# Side-chain requirements of a minibinder for a nuclear transport factor 2 family protein

An arginine on a helix is the landmark of the site studied here, on a nuclear transport factor 2 family protein from Pseudomonadota. The binding effects described below, like the structures behind them, are computed predictions and not measurements.

Target sequence: MRGAAMTRSSGTVARSLAAELWRLFDAGRFRDALPLLSEDFEAHWPNTRERIRSREDFIALNENYPGAWRCTVRRIEEYTEGVVTVTEIGDGKTGFFAVSFFTVRAGRIAAAEEYFGENGPPPFDRSAWAERY

Starting binder, 94 residues: GKITIKAVVDLQPDEFRLFLEVYFEDTFATFLGKTKEEPDEEFEEKLIKEIIEYLSEKEELSKEDIKEIKKQVKEAVKEFKKEVKEFKKELKKQ

Structure prediction before any mutation:
């Protein structure tokens, strides 16, 4: 037996943390996601130049976001500092994608940097080169 | 459908965590069980309940699907319990 192991699979833990967060958000269980975030958690939203300075504010913002939204994780990719998720968020009428870079430290999500792209028509007719799907 | 459950174990001195990565049809989700002691029957039953409730909202679960969920969770918790026991023994040597 090798020496005592404090953490057995932190890279795999990062993937699991992000997936659990989105499952809880999809189920509307926002407050249950709070302990997945570190006490010094902060989030950044470059699209709007907003900073969310606490995990409590992050959870509250998501809990109080107007509408009944469902979250579908389309992609999860691990990287050195944590995990990137691509999540489609929609209410059956409108939708958007969130690309979320989660930093994971000490078994918790310590930071999120998220980019949002709204679903919609192309900005001009470019069907000569691109096929809609 | 086929259900696949993959276990991810995270053992810290002050808390033991079991993540269950569940794949079924078009759904992927992860479920978390936490304990400061060896996992017990309540720990296992809570995870099973959460998985069934979540998947039932997204997919139709057959009786066979529910049986398979229970089987795979029970196996994962059994292995988790073994790892927790071994980890606690290693902590005592320190």

That arginine, Arg23, lies between a charged patch of the target (Asp26, Arg29, Arg70) and a helical stretch that includes Val13, Ser16, Leu17 and Ala19. The binder meets this surface with three strands and its first helix. Each step makes substitutions in the running best, initially the starting binder, and is compared with it.

## 1. Val8→Pro

Val8, in the binder's first strand, rests against target Thr12 and Val13. With proline here the design ranks far worse, and no reliable pose emerges. Proline lacks an amide hydrogen and restricts the backbone, so it probably distorts the strand.

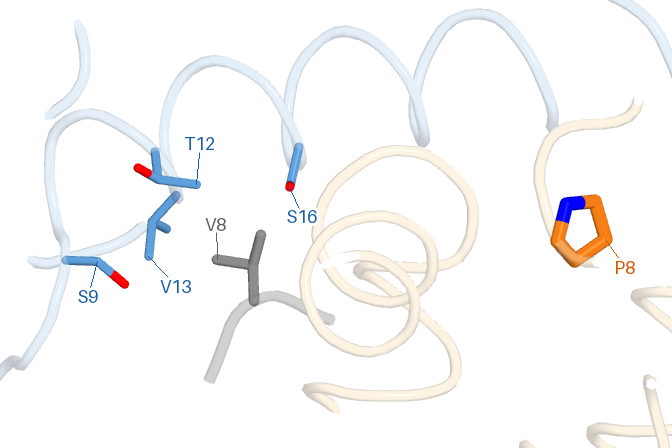
Val8→Pro overlaid on the earlier pose near target Thr12 and Val13, with the old side chain gray, the new one orange and target residues blue. Only one of the repeated predictions is pictured each time, with dashes for its possible hydrogen bonds; the text counts only contacts that most of the models share.

## 2. Thr30→Pro

Thr30, in the third strand, lies against target Ser16 and Ala19 and hydrogen-bonds through its backbone to target Arg23. Proline is predicted to impair binding severely. The complex cannot be modelled with confidence, plausibly because the ring disturbs a backbone that itself engages the target.

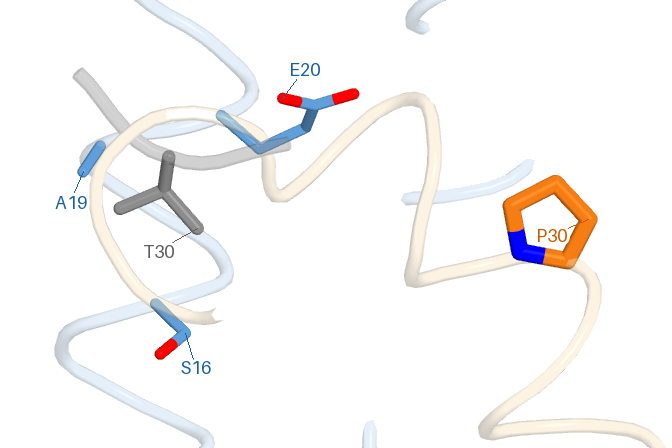
Thr30→Pro overlaid on the earlier pose, with target Ser16, Ala19 and Glu20.

## 3. Tyr54→Asp

From the first helix, Tyr54 leans on target Arg23 and hydrogen-bonds to target Asp26. The aspartate variant underperforms badly in silico and has no dependable pose. It likely suffers both from losing the ring and from bringing a negative charge near Asp26.

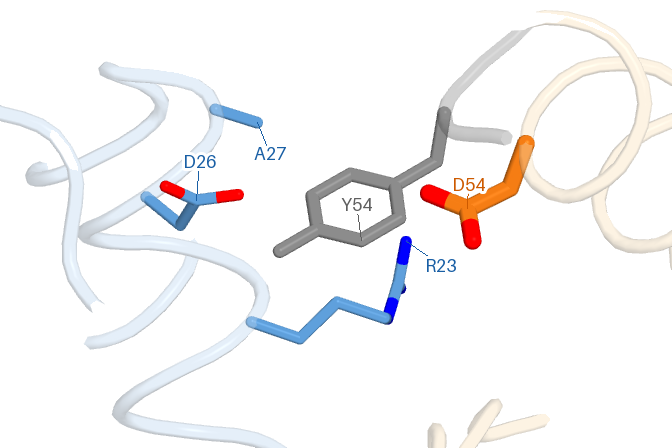
Tyr54→Asp with target Arg23, Asp26 and Ala27.

## 4. Phe31→Tyr

Phe31, in the third strand, packs against target Arg23. Tyrosine ranks better, and this design becomes the running best. The ring keeps its contact and no new hydrogen bond appears, so the contacts do not explain the gain. A hydroxyl may simply suit these polar surroundings.

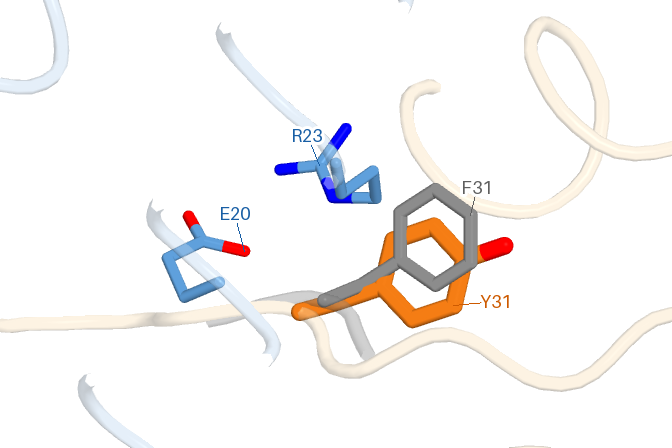
Phe31→Tyr with target Glu20 and Arg23.

## 5. Lys2→Ala and Tyr54→Glu

Lys2 is a binder loop residue without steady target contact, while Tyr54 touches target Arg23 and Asp26, hydrogen-bonding to the latter. Together the substitutions rank far worse and yield no credible complex. The interface position is the likelier cause, though this step cannot separate the two.

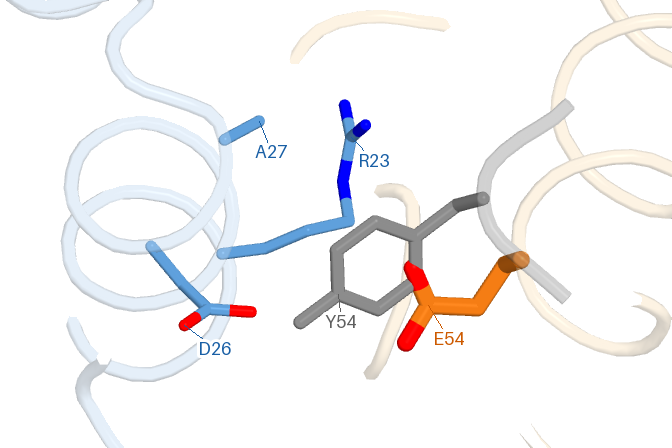
Tyr54→Glu overlaid on the earlier pose, with target Arg23, Asp26 and Ala27.

## 6. Tyr54→Glu

Here the same tyrosine, with its contacts to target Arg23 and Asp26, is replaced alone. Predicted binding is again greatly impaired, and the pose is uncertain. Glutamate therefore suffices for a large loss without Lys2→Ala. Its extra length over aspartate offers no rescue, presumably because neither acid supplies a ring or a hydrogen-bond donor for Asp26.

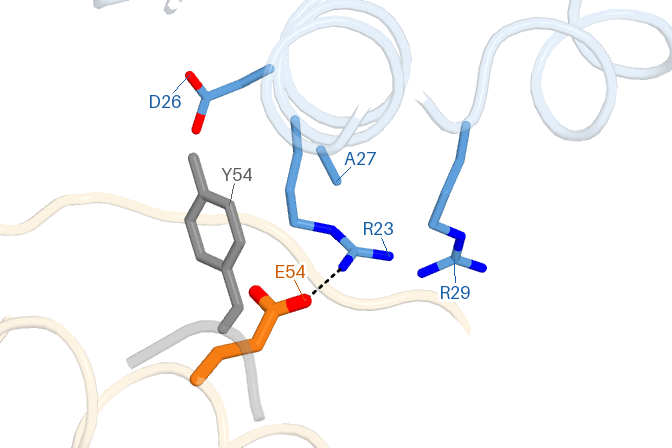
Tyr54→Glu with target Arg23, Asp26, Ala27 and Arg29.

## 7. Ile3→Asn

Ile3 sits in a loop near the binder's amino terminus and has no persistent contact with the target. Asparagine underperforms by a wide margin in silico, leaving no trustworthy pose. Interface contacts cannot account for this, but isoleucine may help hold the binder's own fold together.

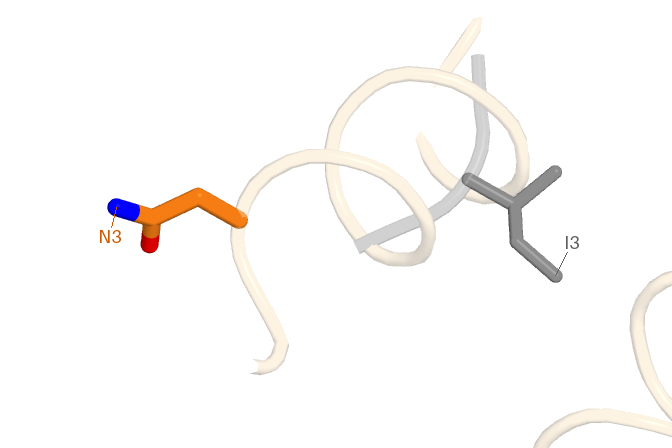
Ile3→Asn overlaid on the earlier pose, with no target residue close enough to be drawn.

## 8. Val8→Thr

In the running best, Val8 touches target Gly11, Thr12 and Val13. Threonine ranks far worse. It still meets Thr12 and Val13, but the pose shifts and the Gly11 contact lapses. Since the two side chains have nearly the same shape, the result suggests that this spot needs a nonpolar surface.

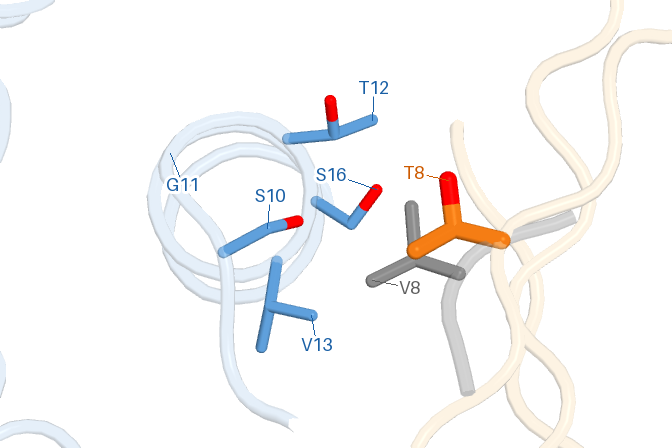
Val8→Thr with target Gly11, Thr12 and Val13.

## 9. Phe19→Tyr and Lys58→Arg

Phe19, in the second strand, covers target Val13, Ser16 and Leu17. Lys58, in the first helix, forms a salt bridge with target Asp26, close to the like charge of target Arg70. The pair is predicted to impair binding heavily, and no convincing pose is found. A hydroxyl may be unwelcome on the largely nonpolar patch, or arginine may press closer to Arg70, but neither substitution is tested alone.

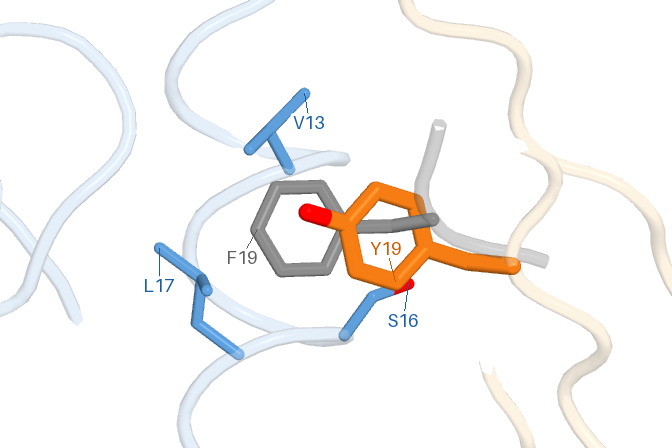
Phe19→Tyr with target Val13, Ser16 and Leu17.

## 10. Ala29→Leu

Ala29, in the third strand, sits against target Arg23. The design ranks much worse with leucine. Leu29 still touches Arg23, but binder Glu50 loses its salt bridges to target Arg23 and Arg29, and binder Val8 loses target Thr12. The added bulk probably crowds the arginine and unsettles the surrounding fit.

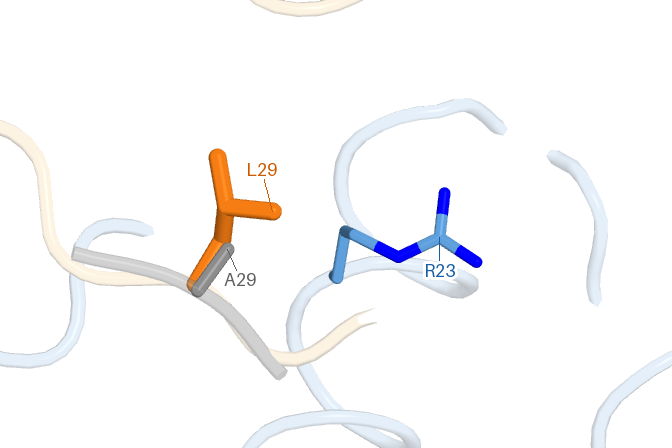
Ala29→Leu with target Arg23.

## 11. Glu83→Ala

Glu83, in the second helix, only grazes target Arg8. Alanine leaves the ranking essentially unchanged and is not carried forward. It makes no steady target contact, which suggests that the glancing one contributes little.

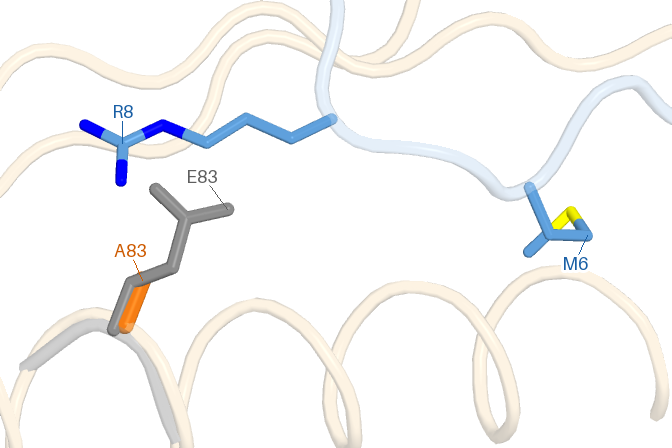
Glu83→Ala with target Met6 and Arg8.

## 12. Phe28→Met

Phe28, in the third strand, rests on target Ala19 and Ile76. Methionine strongly underperforms in silico. It loses Ala19 and merely brushes Ile76, so a flexible chain seems a poor replacement for a broad, rigid ring.

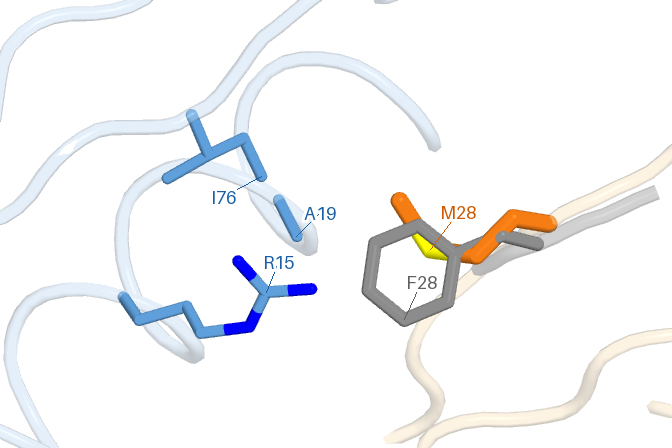
Phe28→Met with target Arg15, Ala19 and Ile76.

## 13. Ala7→Phe

Ala7, in the first strand, makes no lasting contact with the target. Phenylalanine ranks far worse, with no secure placement of the binder. The contacts give no explanation, although so large a ring might not fit within the binder's own structure.

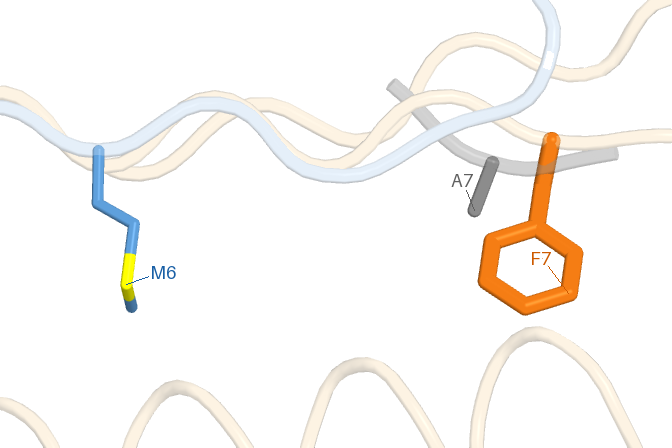
Ala7→Phe with target Met6.

## 14. Val8→Glu

This step returns to Val8 and its seat on target Gly11, Thr12 and Val13. A large impairment of binding is predicted for glutamate, and the pose is unresolved. Burying a charge against Val13 is likely costly. With proline and threonine, this points to a need for a nonpolar residue that suits a strand.

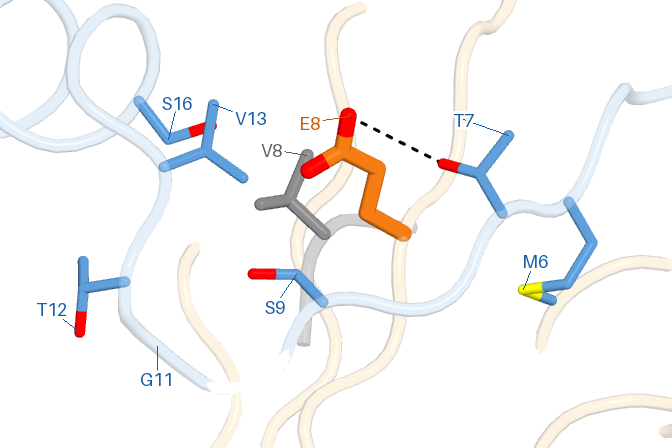
Val8→Glu with target Gly11, Thr12, Val13 and Ser16.

## 15. Thr30→Val

Thr30 now contacts target Ser16, Ala19 and Glu20, and retains its backbone hydrogen bond to target Arg23. Valine outperforms it in silico and joins Tyr31 in the running best. All these contacts persist, although binder Val8 no longer touches target Thr12. A methyl in place of the hydroxyl probably suits Ala19 better, while valine, unlike proline, favors the strand conformation.

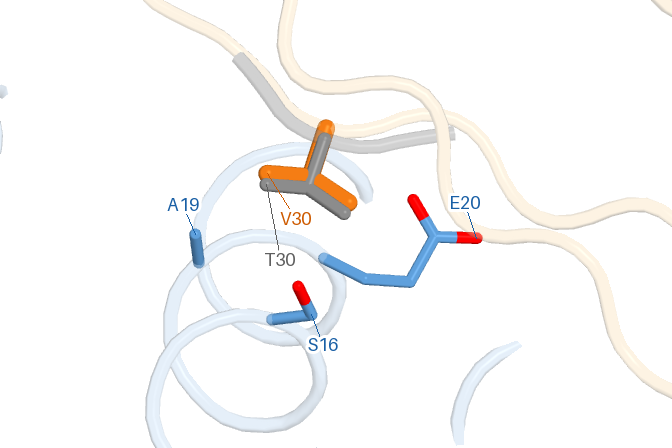
Thr30→Val with target Ser16, Ala19 and Glu20.

## 16. Glu21→Gln

Glu21, in the second strand, forms a salt bridge with target Arg15 and a hydrogen bond with target Ser16. The neutral amide ranks far worse. It keeps the hydrogen bond but not the salt bridge, and binder Val8 regains target Thr12. The lost charge is the most likely cause.

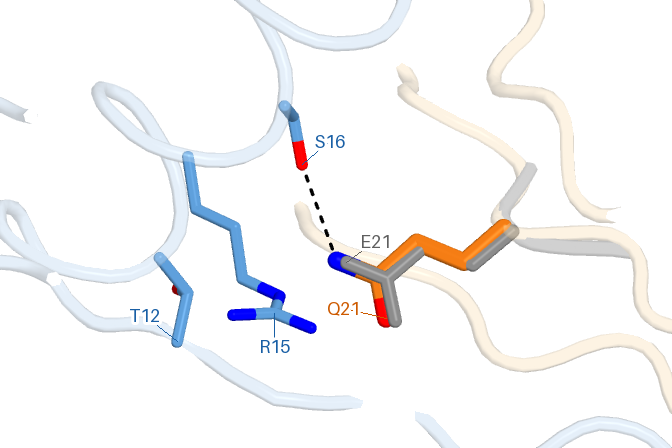
Glu21→Gln with target Thr12, Arg15 and Ser16.

## 17. Arg17→Tyr

Arg17, also in the second strand, hydrogen-bonds to the backbone of target Gly107. Tyrosine is predicted to impair binding sharply and gives no well-defined complex. A rigid ring probably cannot reach that backbone as the long, flexible arginine does.

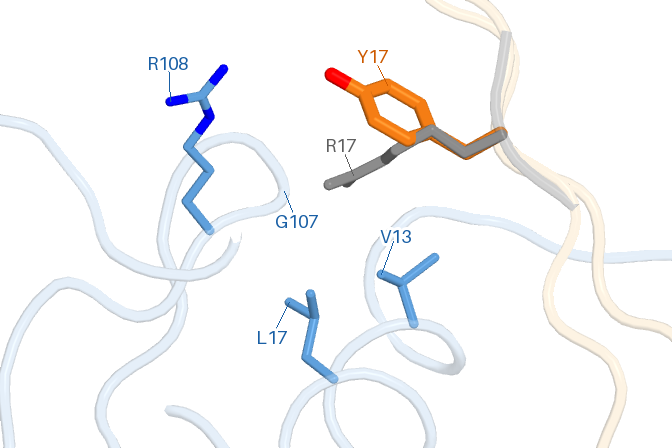
Arg17→Tyr overlaid on the earlier pose, with target Val13, Leu17, Gly107 and Arg108.

## 18. Lys6→Glu and Phe28→Tyr

Lys6, in the first strand, has no steady target contact, and Phe28 lies on target Ala19. The double substitution ranks better and becomes the running best. Glu6 lightly touches target Arg8 and Ser9, Tyr28 stays on Ala19, and the pose shifts, with binder Glu15 gaining a salt bridge to target Arg108. The charge reversal may suit this arginine-rich surface, and tyrosine keeps the ring that methionine lacks, but neither can be credited alone.

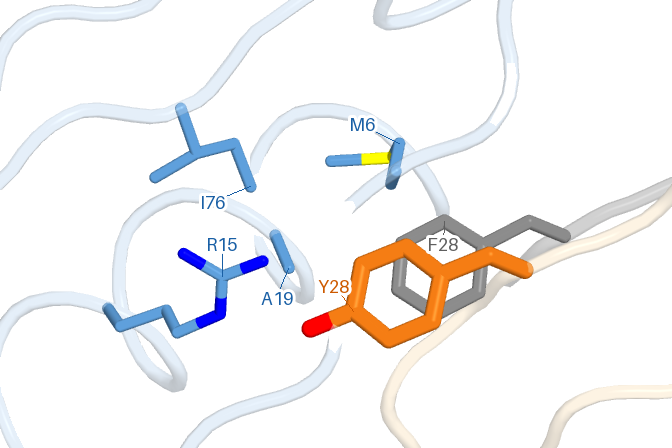
Phe28→Tyr with target Met6, Arg15, Ala19 and Ile76.

## 19. Asp10→Tyr

Asp10, in the first strand, touches target Val13. With tyrosine the design ranks about the same, so aspartate stays. Tyr10 contacts target Val13 and Gly107 and hydrogen-bonds to the backbone of target Ala106 and Gly107. The pose also shifts, and the added contacts bring no predicted benefit, perhaps because that movement offsets them.

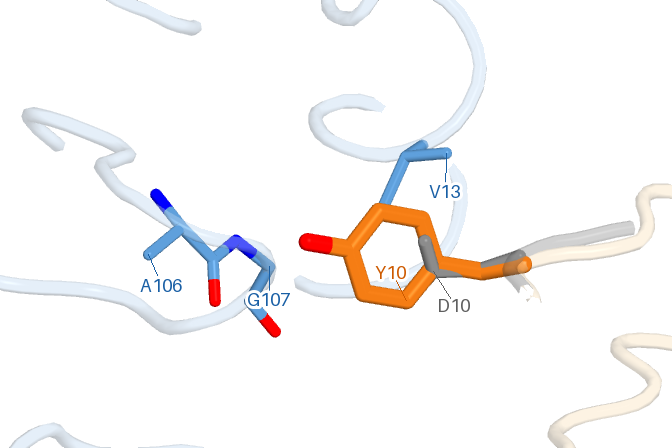
Asp10→Tyr with target Val13, Ala106 and Gly107.

## The resulting design

The best design overall comes from step 18 and carries Lys6→Glu, Phe28→Tyr, Thr30→Val and Phe31→Tyr. It ranks far better than the starting binder, and its interface is predicted with confidence.

Final binder: GKITIEAVVDLQPDEFRLFLEVYFEDTYAVYLGKTKEEPDEEFEEKLIKEIIEYLSEKEELSKEDIKEIKKQVKEAVKEFKKEVKEFKKELKKQ

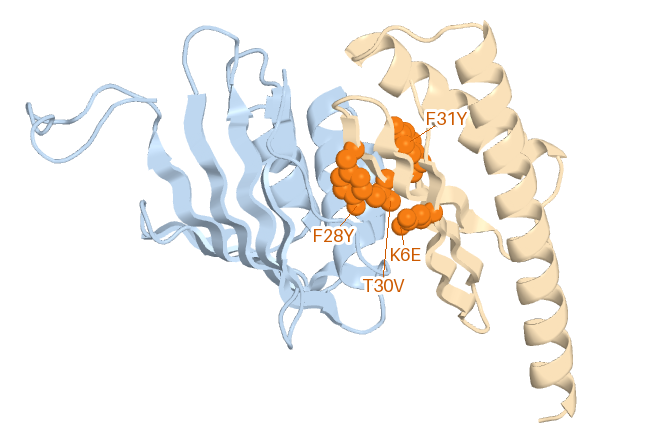
The final complex, with the target pale blue, the binder pale orange and side chains that differ from the start as orange spheres.

## What the target asks of a binder

Around target Arg23, the predictions favor tyrosines at binder positions 31 and 54, the latter also hydrogen-bonding to target Asp26. A small residue at binder position 29 appears to let binder Glu50 pair with target Arg23 and Arg29.

Along the target helix from Val13 to Ala19, they favor valine at binder positions 8 and 30 and an aromatic ring at 28. Binder Phe19 also packs here, though it is never varied alone.

At the margins, they favor binder Arg17 against the backbone of target Gly107, and an acid at binder position 21, although the final model shows only its hydrogen bond to target Ser16. Binder Glu15, Glu57 and Lys58 pair with target Arg108, Arg70 and Asp26, respectively, but their separate contributions are untested.

Within the binder, the predictions disfavor proline at 8 or 30, polar residues at 8, acids at 54, bulk at 29 and a flexible chain at 28. Positions 10 and 83 tolerate the substitutions tried, whereas Ile3 and Ala7 seem worth keeping even without steady contact with the target.